# Fitting a nanobody to a ricin B lectin domain

A binder has to replace the water on a protein surface with something better. That is awkward where aromatic rings and aliphatic side chains lie among polar groups and exposed backbone: the former reward a close fit, while the latter are costly to bury without a hydrogen-bond partner. This site, on a ricin B lectin domain-containing protein from Streptomyces, presents just such a mixture.

Target sequence: MAPIIPDGDYWIRNAAFEDLYVDLSGNSTAPNTPICGWELHKGANQKWHVTTTNGVNQYVIKSAAGDAFISQSDIRIYPPQIAGQPVPLQWSIEPVGENLFRIAFVYANGVITLPSNRKGTQLNLEEWIGERNQKWLFESA

Starting nanobody: QVQLQESGGGLVQAGGSLRLSCAASGSISSKNLAGWYRQAPGKQREFVAISWEETIKYAGSVKGRFTISRDNAKNTVYLQMNSLEPEDTAVYYCNVIKGLRLYWGQGTQVTVSA

The two are predicted to dock like this:
Amino acid sequence: MAPIIPDGDYWIRNAAFEDLYVDLSGNSTAPNTPICGWELHKGANQKWHVTTTNGVNQYVIKSAAGDAFISQSDIRIYPPQIAGQPVPLQWSIEPVGENLFRIAFVYANGVITLPSNRKGTQLNLEEWIGERNQKWLFESA
Amino acid sequence: QVQLQESGGGLVQAGGSLRLSCAASGSISSKNLAGWYRQAPGKQREFVAISWEETIKYAGSVKGRFTISRDNAKNTVYLQMNSLEPEDTAVYYCNVIKGLRLYWGQGTQVTVSA
């Protein structure tokens, strides 16, 4: 079965805040580096290598800036914050509309969410409620 | 909050066995993913095994040699490691998913000598 998102490099854009893209803050690969919504500048820290795993349509998402994967921050803030980490975390990327996807944490009931339209807002992990700020477009980089 | 503590690591000869334990400070059940990862010096932390509901998965390099199990009454996860090879030398970490959050232990060193 062909993957829903082909392996490749992507700009990942929020469906609610349409000028904001998934951005590894400061082009840093240090553990716990915030992953935020930011205006597209096409730097390595906004380019994401999306790769299927041997699971059932599961993916890892690695920054083009280096060894930082989209994952959870270890910082104890609720809801959990999204940060770059050296250890891959698997995500289920699932269609939820025309060219729209959610990025789900497969072993829990949570999806990657951009909670505000302010640039620099860190992404977090919230329960799925179907709001557009939990929906993403994967644009070939 | 869940705190995880690994134990059972040590030095062992190639071909030997070790059993790692991961004690959780809070209640865990089969609905909470439990897993083992390892990190050798100079390498990234890599997947070893997971247990979630009816699903058990292993990294290809350990399949057939390692067995993940759990005792939910004791809030403990185990990794039985048989036929150990020098390439298995690493710090082994357990993790658990509870709610929306992934929790990690502090790690236990496993050293396999030739």

All structures and binding outcomes here are computational predictions, and none comes from an assay. Numbering runs sequentially along each chain, without an antibody scheme. Each step makes one or more swaps in the working design, the best nanobody so far, and is judged against it.

## The aromatic patch and the CDR3 loop

Step 1 changes leucine 33 to isoleucine in CDR1, where the leucine rests against the target's Tyr107. Does the variant gain or lose affinity?

Result: It loses predicted affinity, and no reliable bound position emerges, so Leu33 stays. Isoleucine is equally greasy but branches nearer the backbone, which may spoil the fit against the ring.

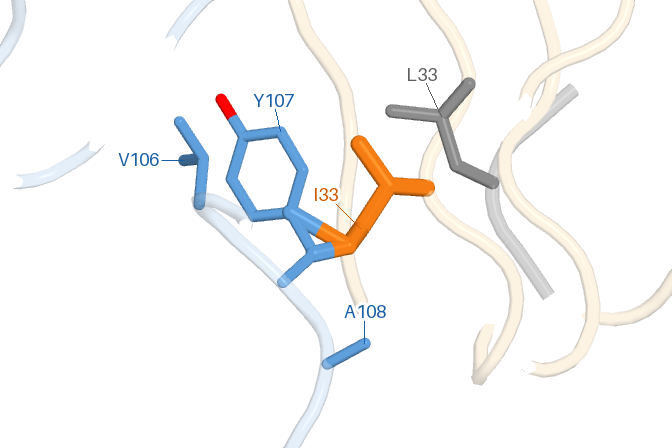
Leucine 33 to isoleucine near the target's Val106, Tyr107 and Ala108, with the old side chain gray, the new one orange and target residues blue. Each close-up shows one of several predicted models, with close polar atoms joined by dashes; a bond that most other predictions lack is treated as absent in the text.

Step 2 changes isoleucine 97 to leucine in CDR3. The isoleucine lies against the target's Phe105 and Tyr107. True or false: the two designs bind about equally?

Result: False; the variant is predicted to bind worse and is dropped. Its placement is uncertain, but since these side chains are isomers, shape probably matters here.

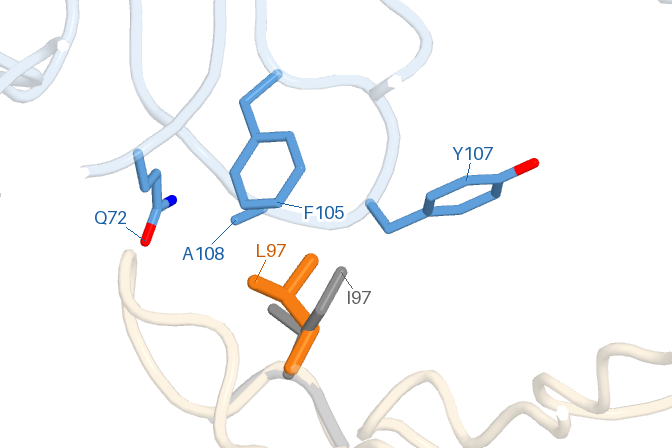
Isoleucine 97 to leucine, overlaid on the earlier pose, near the target's Phe105 and Tyr107.

Step 3 combines tryptophan 52 to serine, leucine 100 to tryptophan and leucine 102 to isoleucine. Trp52, in CDR2, contacts the target's Tyr107. Both CDR3 leucines hydrogen-bond through their backbones to the target's Gln72, and Leu100 also nestles against its Pro80, Leu125 and Glu126. How is the favourability of binding affected?

Result: It goes down in the prediction, with no clear binding mode, and the set is discarded. Losing one ring or crowding in another could each hurt, but the swaps cannot be separated.

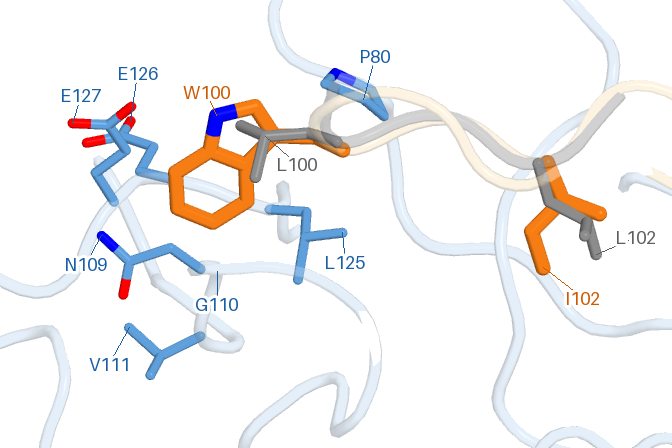
Leucine 100 to tryptophan and leucine 102 to isoleucine, overlaid on the earlier pose, near the target's Pro80, Leu125 and Glu126.

Step 4 makes isoleucine 97 to methionine, arginine 101 to glutamate and tyrosine 103 to aspartate, all in CDR3. Ile97 meets the target's Phe105 and Tyr107, and Tyr103 has no lasting contact. Arg101 leans on the target's Pro80 and hydrogen-bonds to the backbone of its Ser73, Ile75 and Ile77. Do these swaps reduce affinity?

Result: Yes, predicted affinity decreases, the docking is ambiguous, and none is kept. Glutamate cannot donate arginine's hydrogen bonds, though any of the swaps could contribute.

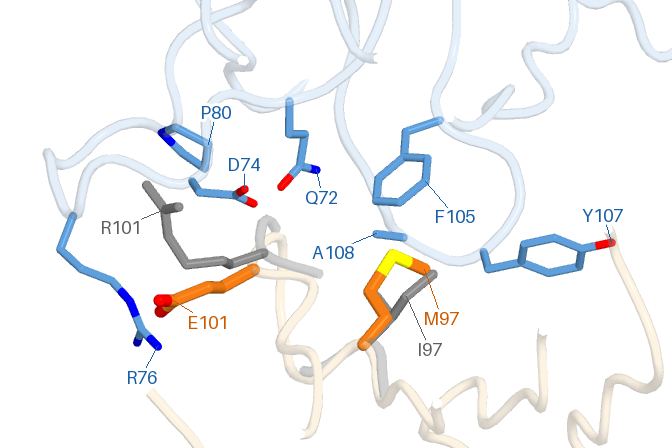
Arginine 101 to glutamate and isoleucine 97 to methionine, overlaid on the earlier pose, near the target's Arg76, Pro80 and Phe105.

Step 5 makes isoleucine 97 to threonine, glycine 99 to tryptophan and arginine 101 to leucine. Ile97 and Arg101 have the contacts just described, while Gly99 only grazes the target's Ala108. Good or bad for binding?

Result: Bad, by prediction, so the working design stands. The variant cannot be placed with certainty. Replacing glycine may restrict the loop, but its effect is entangled with the other changes.

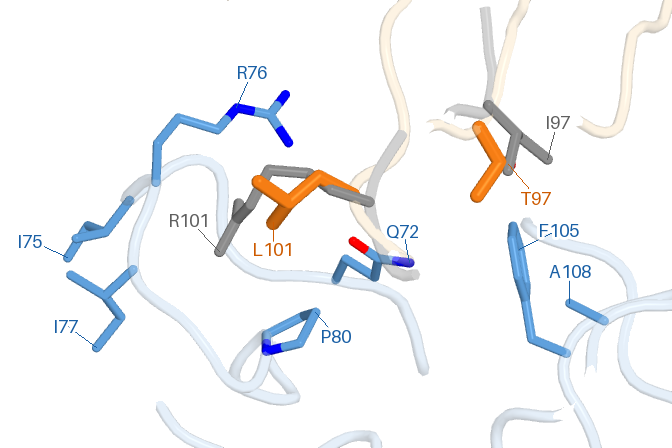
Arginine 101 to leucine and isoleucine 97 to threonine near the target's Arg76, Pro80 and Phe105.

Step 6 changes only leucine 100 to valine, at the contact with the target's Gln72, Pro80, Leu125 and Glu126. Is affinity gained or lost?

Result: Computed affinity is lost, no dependable arrangement is found, and leucine remains. Valine may be too short to fill the same space.

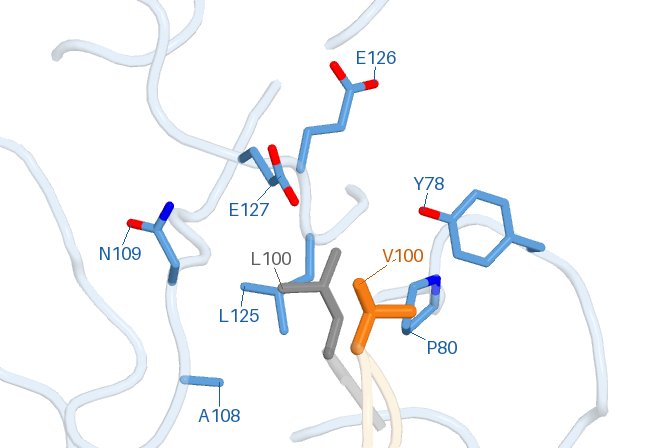
Leucine 100 to valine, overlaid on the earlier pose, near the target's Pro80, Leu125 and Glu126.

Step 7 tries isoleucine 97 to threonine alone, against the target's Phe105 and Tyr107. True or false: binding stays about the same?

Result: False; modelled binding is worse, the complex is poorly defined, and Ile97 stays. Threonine keeps the branching but is smaller and polar. Together with step 2, this suggests the rings favor both isoleucine's shape and its hydrocarbon surface.

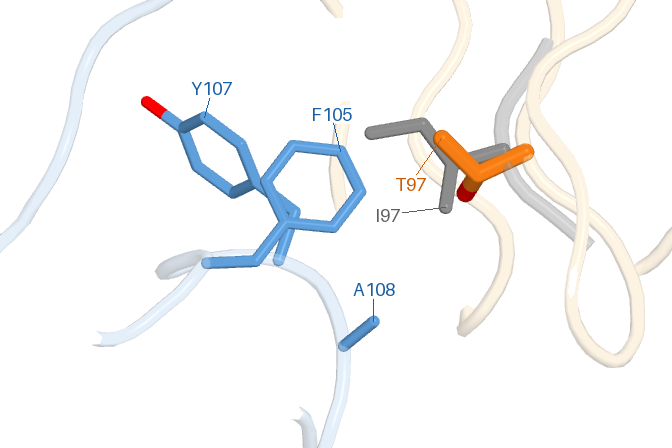
Isoleucine 97 to threonine, overlaid on the earlier pose, near the target's Phe105 and Tyr107.

Step 8 changes isoleucine 50 to lysine in CDR2, where the isoleucine also touches the target's Tyr107. What happens to the favourability of binding?

Result: It is predicted to fall, without a convincing bound structure, and the swap is rejected. Burying a charge at a hydrophobic contact may cost too much.

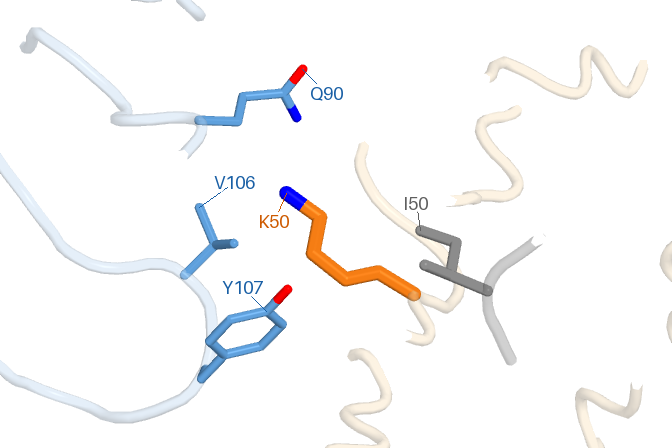
Isoleucine 50 to lysine near the target's Gln90, Val106 and Tyr107.

Step 9 changes leucine 100 to histidine, replacing the side chain that meets the target's Pro80, Leu125 and Glu126. Does this reduce affinity?

Result: Yes, expected affinity decreases, so Leu100 is retained. The variant's position is unresolved, but a flat, polar ring is probably a poor substitute beside proline and leucine.

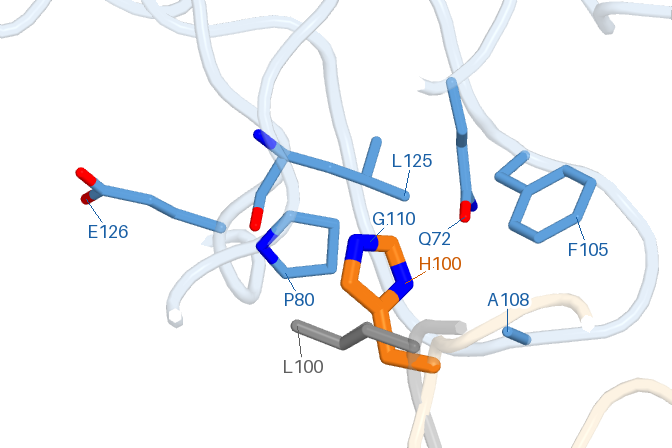
Leucine 100 to histidine, overlaid on the earlier pose, near the target's Gln72, Pro80 and Leu125.

Step 10 combines glycine 99 to serine, leucine 100 to phenylalanine and tyrosine 103 to threonine. Gly99 brushes the target's Ala108, Leu100 sits by its Pro80 and Leu125, and Tyr103 has no regular partner. Good or bad for binding?

Result: Bad, according to the prediction, which yields no firm placement, and the set is dropped. Phenylalanine may be too bulky, though nothing isolates its effect.

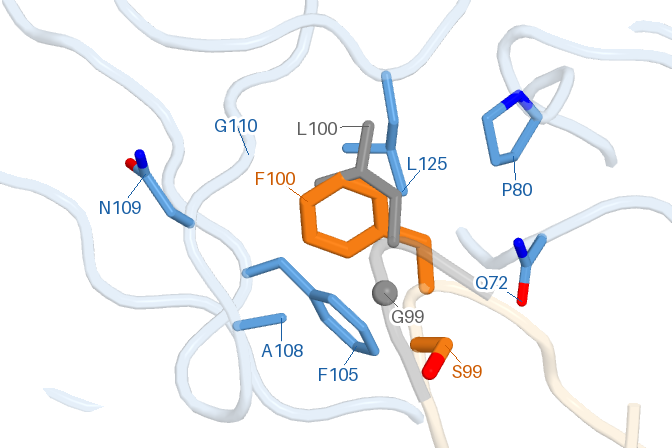
Leucine 100 to phenylalanine and glycine 99 to serine near the target's Pro80, Ala108 and Leu125.

## The loop around the target's Pro80

Step 11 changes arginine 101 to tryptophan. The arginine touches the target's Pro80 and hydrogen-bonds to the backbone of its Ser73, Ile75 and Ile77. Does the variant gain or lose affinity?

Result: It gains predicted affinity and becomes the working design. The hydrogen bonds disappear, and Trp101 lies against the target's Arg76, Ile77 and Pro80. A broad, neutral ring may cover this loop at a lower cost in shed water, while avoiding a like charge near Arg76.

The interface also shifts elsewhere. The binder's Leu33 reaches Val106, its Thr55 meets Tyr107 and its Tyr37 hydrogen-bonds to Gln90, while its Ile97 loses touch with Tyr107.

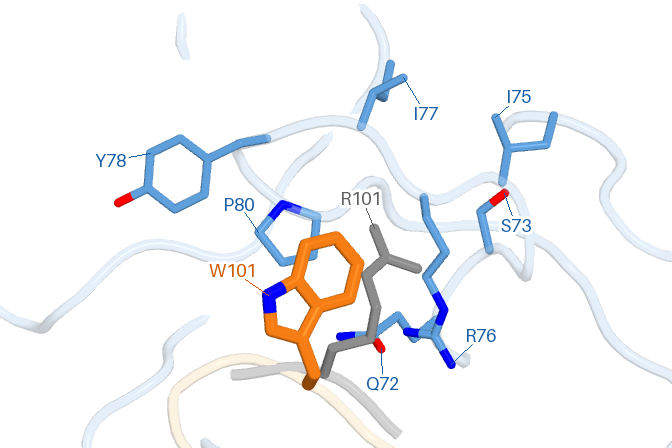
Arginine 101 to tryptophan near the target's Arg76, Ile77 and Pro80.

Step 12 changes the new tryptophan 101 to glutamate, at that contact with the target's Arg76, Ile77 and Pro80. True or false: the two designs bind about equally?

Result: False; the variant is predicted to bind far worse, with no trustworthy placement, and Trp101 stays. An acid might seem to suit Arg76, but it offers neither tryptophan's broad face nor arginine's hydrogen-bond donors, which may explain the loss.

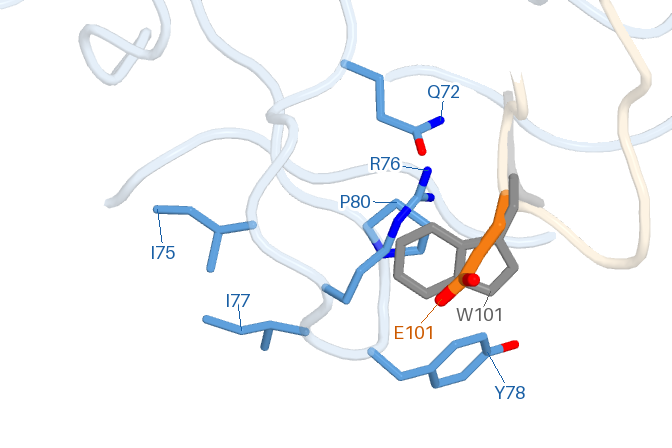
Tryptophan 101 to glutamate near the target's Arg76, Ile77 and Pro80.

## The CDR2 edge and the CDR3 leucines

Step 13 changes alanine 59 to tyrosine in CDR2, where the alanine only skims the target's Asn54. How is the favourability of binding affected?

Result: It rises greatly in the prediction, and Tyr59 joins the working design. The ring settles against the target's Asn54 and Gln90, and the residue hydrogen-bonds to Gln90. Tyrosine probably fills room that alanine leaves empty while satisfying a polar neighbour.

In the binder's framework, Tyr37 trades its hydrogen bond to Gln90 for contact with Val87, Gln44 reaches Pro88, and Phe47 meets Val60.

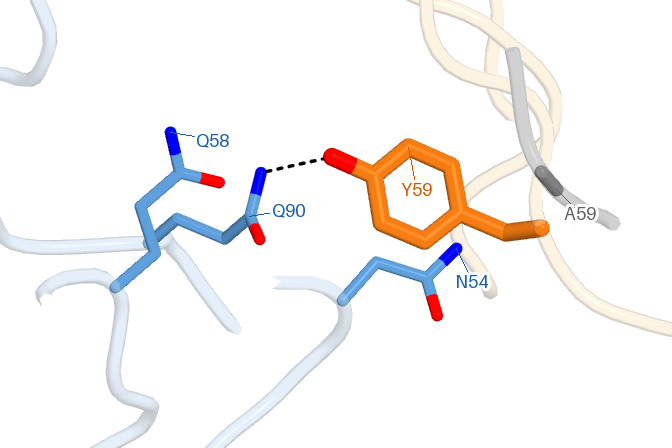
Alanine 59 to tyrosine near the target's Asn54, Gln58 and Gln90.

Step 14 tries leucine 100 to histidine in this updated design. The leucine now contacts the target's Tyr78 and Glu127 as well as Pro80, Leu125 and Glu126, and keeps its backbone bond to Gln72. Does the swap reduce affinity?

Result: Yes, predicted affinity drops steeply, the binding mode becomes unclear, and the swap is discarded. As in step 9, the nearby glutamates apparently cannot make up for losing leucine's fit.

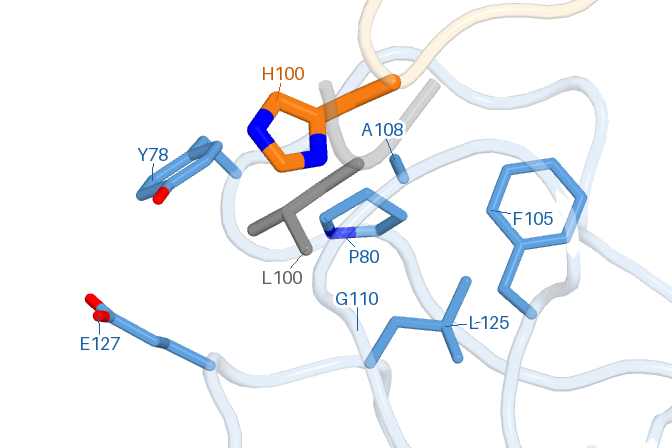
Leucine 100 to histidine near the target's Tyr78, Pro80, Leu125 and Glu127.

Step 15 makes serine 30 to aspartate in CDR1, with glutamate 53 to lysine and lysine 57 to glutamate in CDR2. Ser30 and Glu53 have no persistent contact, while Lys57 hydrogen-bonds to the backbone of the target's Asn54. Good or bad for binding?

Result: Good, by prediction, and all three swaps are carried forward. Asp30 and Lys53 still find no steady partner, and Glu57 only brushes the target's Asn54 and Gln58. The binder also loses Tyr37's contact with Val87, Tyr58's backbone bond to Asn54 and Tyr59's packing against Gln90. The contacts do not explain the gain, and no single swap can be credited.

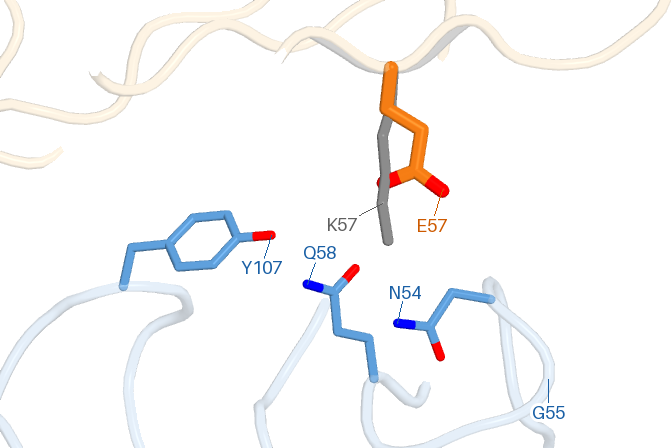
Lysine 57 to glutamate near the target's Asn54 and Gln58.

Step 16 changes leucine 102 to alanine. The leucine rests on the target's Leu89, and its backbone hydrogen-bonds to the target's Gln72 and Arg76. Is affinity gained or lost?

Result: Predicted affinity falls sharply, so Leu102 stays. Ala102 keeps the bond to Gln72 but loses both the Arg76 bond and the Leu89 contact. A new hydrogen bond from the binder's Gln44 to Asp67 does not compensate. Leucine's side chain probably both buries surface and steadies the loop.

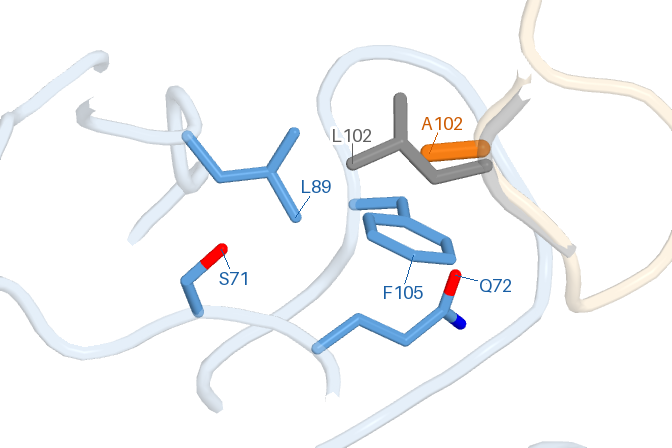
Leucine 102 to alanine near the target's Gln72 and Leu89.

## What this target wants

The best design comes from step 15 and carries Asp30, Lys53, Glu57, Tyr59 and Trp101. It is predicted to bind far better than the starting nanobody, with a confidently modelled interface.

Final nanobody: QVQLQESGGGLVQAGGSLRLSCAASGSISDKNLAGWYRQAPGKQREFVAISWKETIEYYGSVKGRFTISRDNAKNTVYLQMNSLEPEDTAVYYCNVIKGLWLYWGQGTQVTVSA

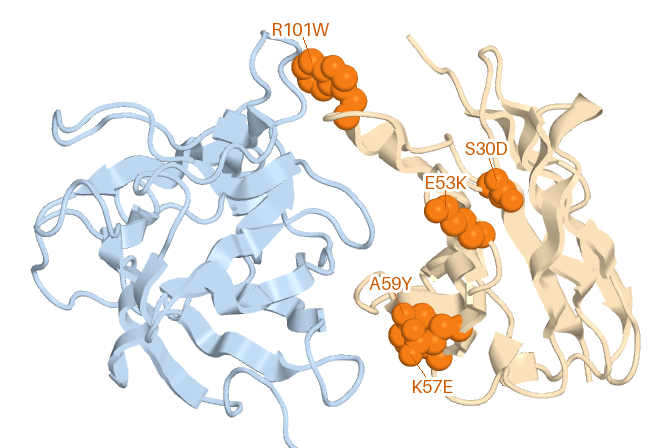
The whole final complex, with the target pale blue, the binder pale orange and side chains that differ from the start as orange spheres.

The predictions favor a closely fitted, hydrophobic CDR3. That means isoleucine at 97 against the target's Phe105, leucine at 100 by its Pro80 and Leu125, tryptophan at 101 against its Arg76 and Pro80, and leucine at 102 on its Leu89. The backbones of both leucines hydrogen-bond to the target's Gln72.

Outside CDR3, they favor tyrosine at 59 as a partner for the target's Gln90, and leucine at 33 beside its Val106 and Tyr107. The binder's Trp52 and Thr55 also meet Tyr107, and its framework residues Gln44, Arg45, Phe47 and Trp104 cover the region around the target's Val87 and Pro88, though none of these is tested alone. The charged swaps at 30, 53 and 57 are supported only as a set.

The predictions argue against lysine at 50, threonine at 97, histidine at 100 and glutamate at 101, and against shortening either CDR3 leucine. Even exchanging leucine and isoleucine at 33 or 97 is disfavored, so side-chain shape appears to count alongside hydrophobicity.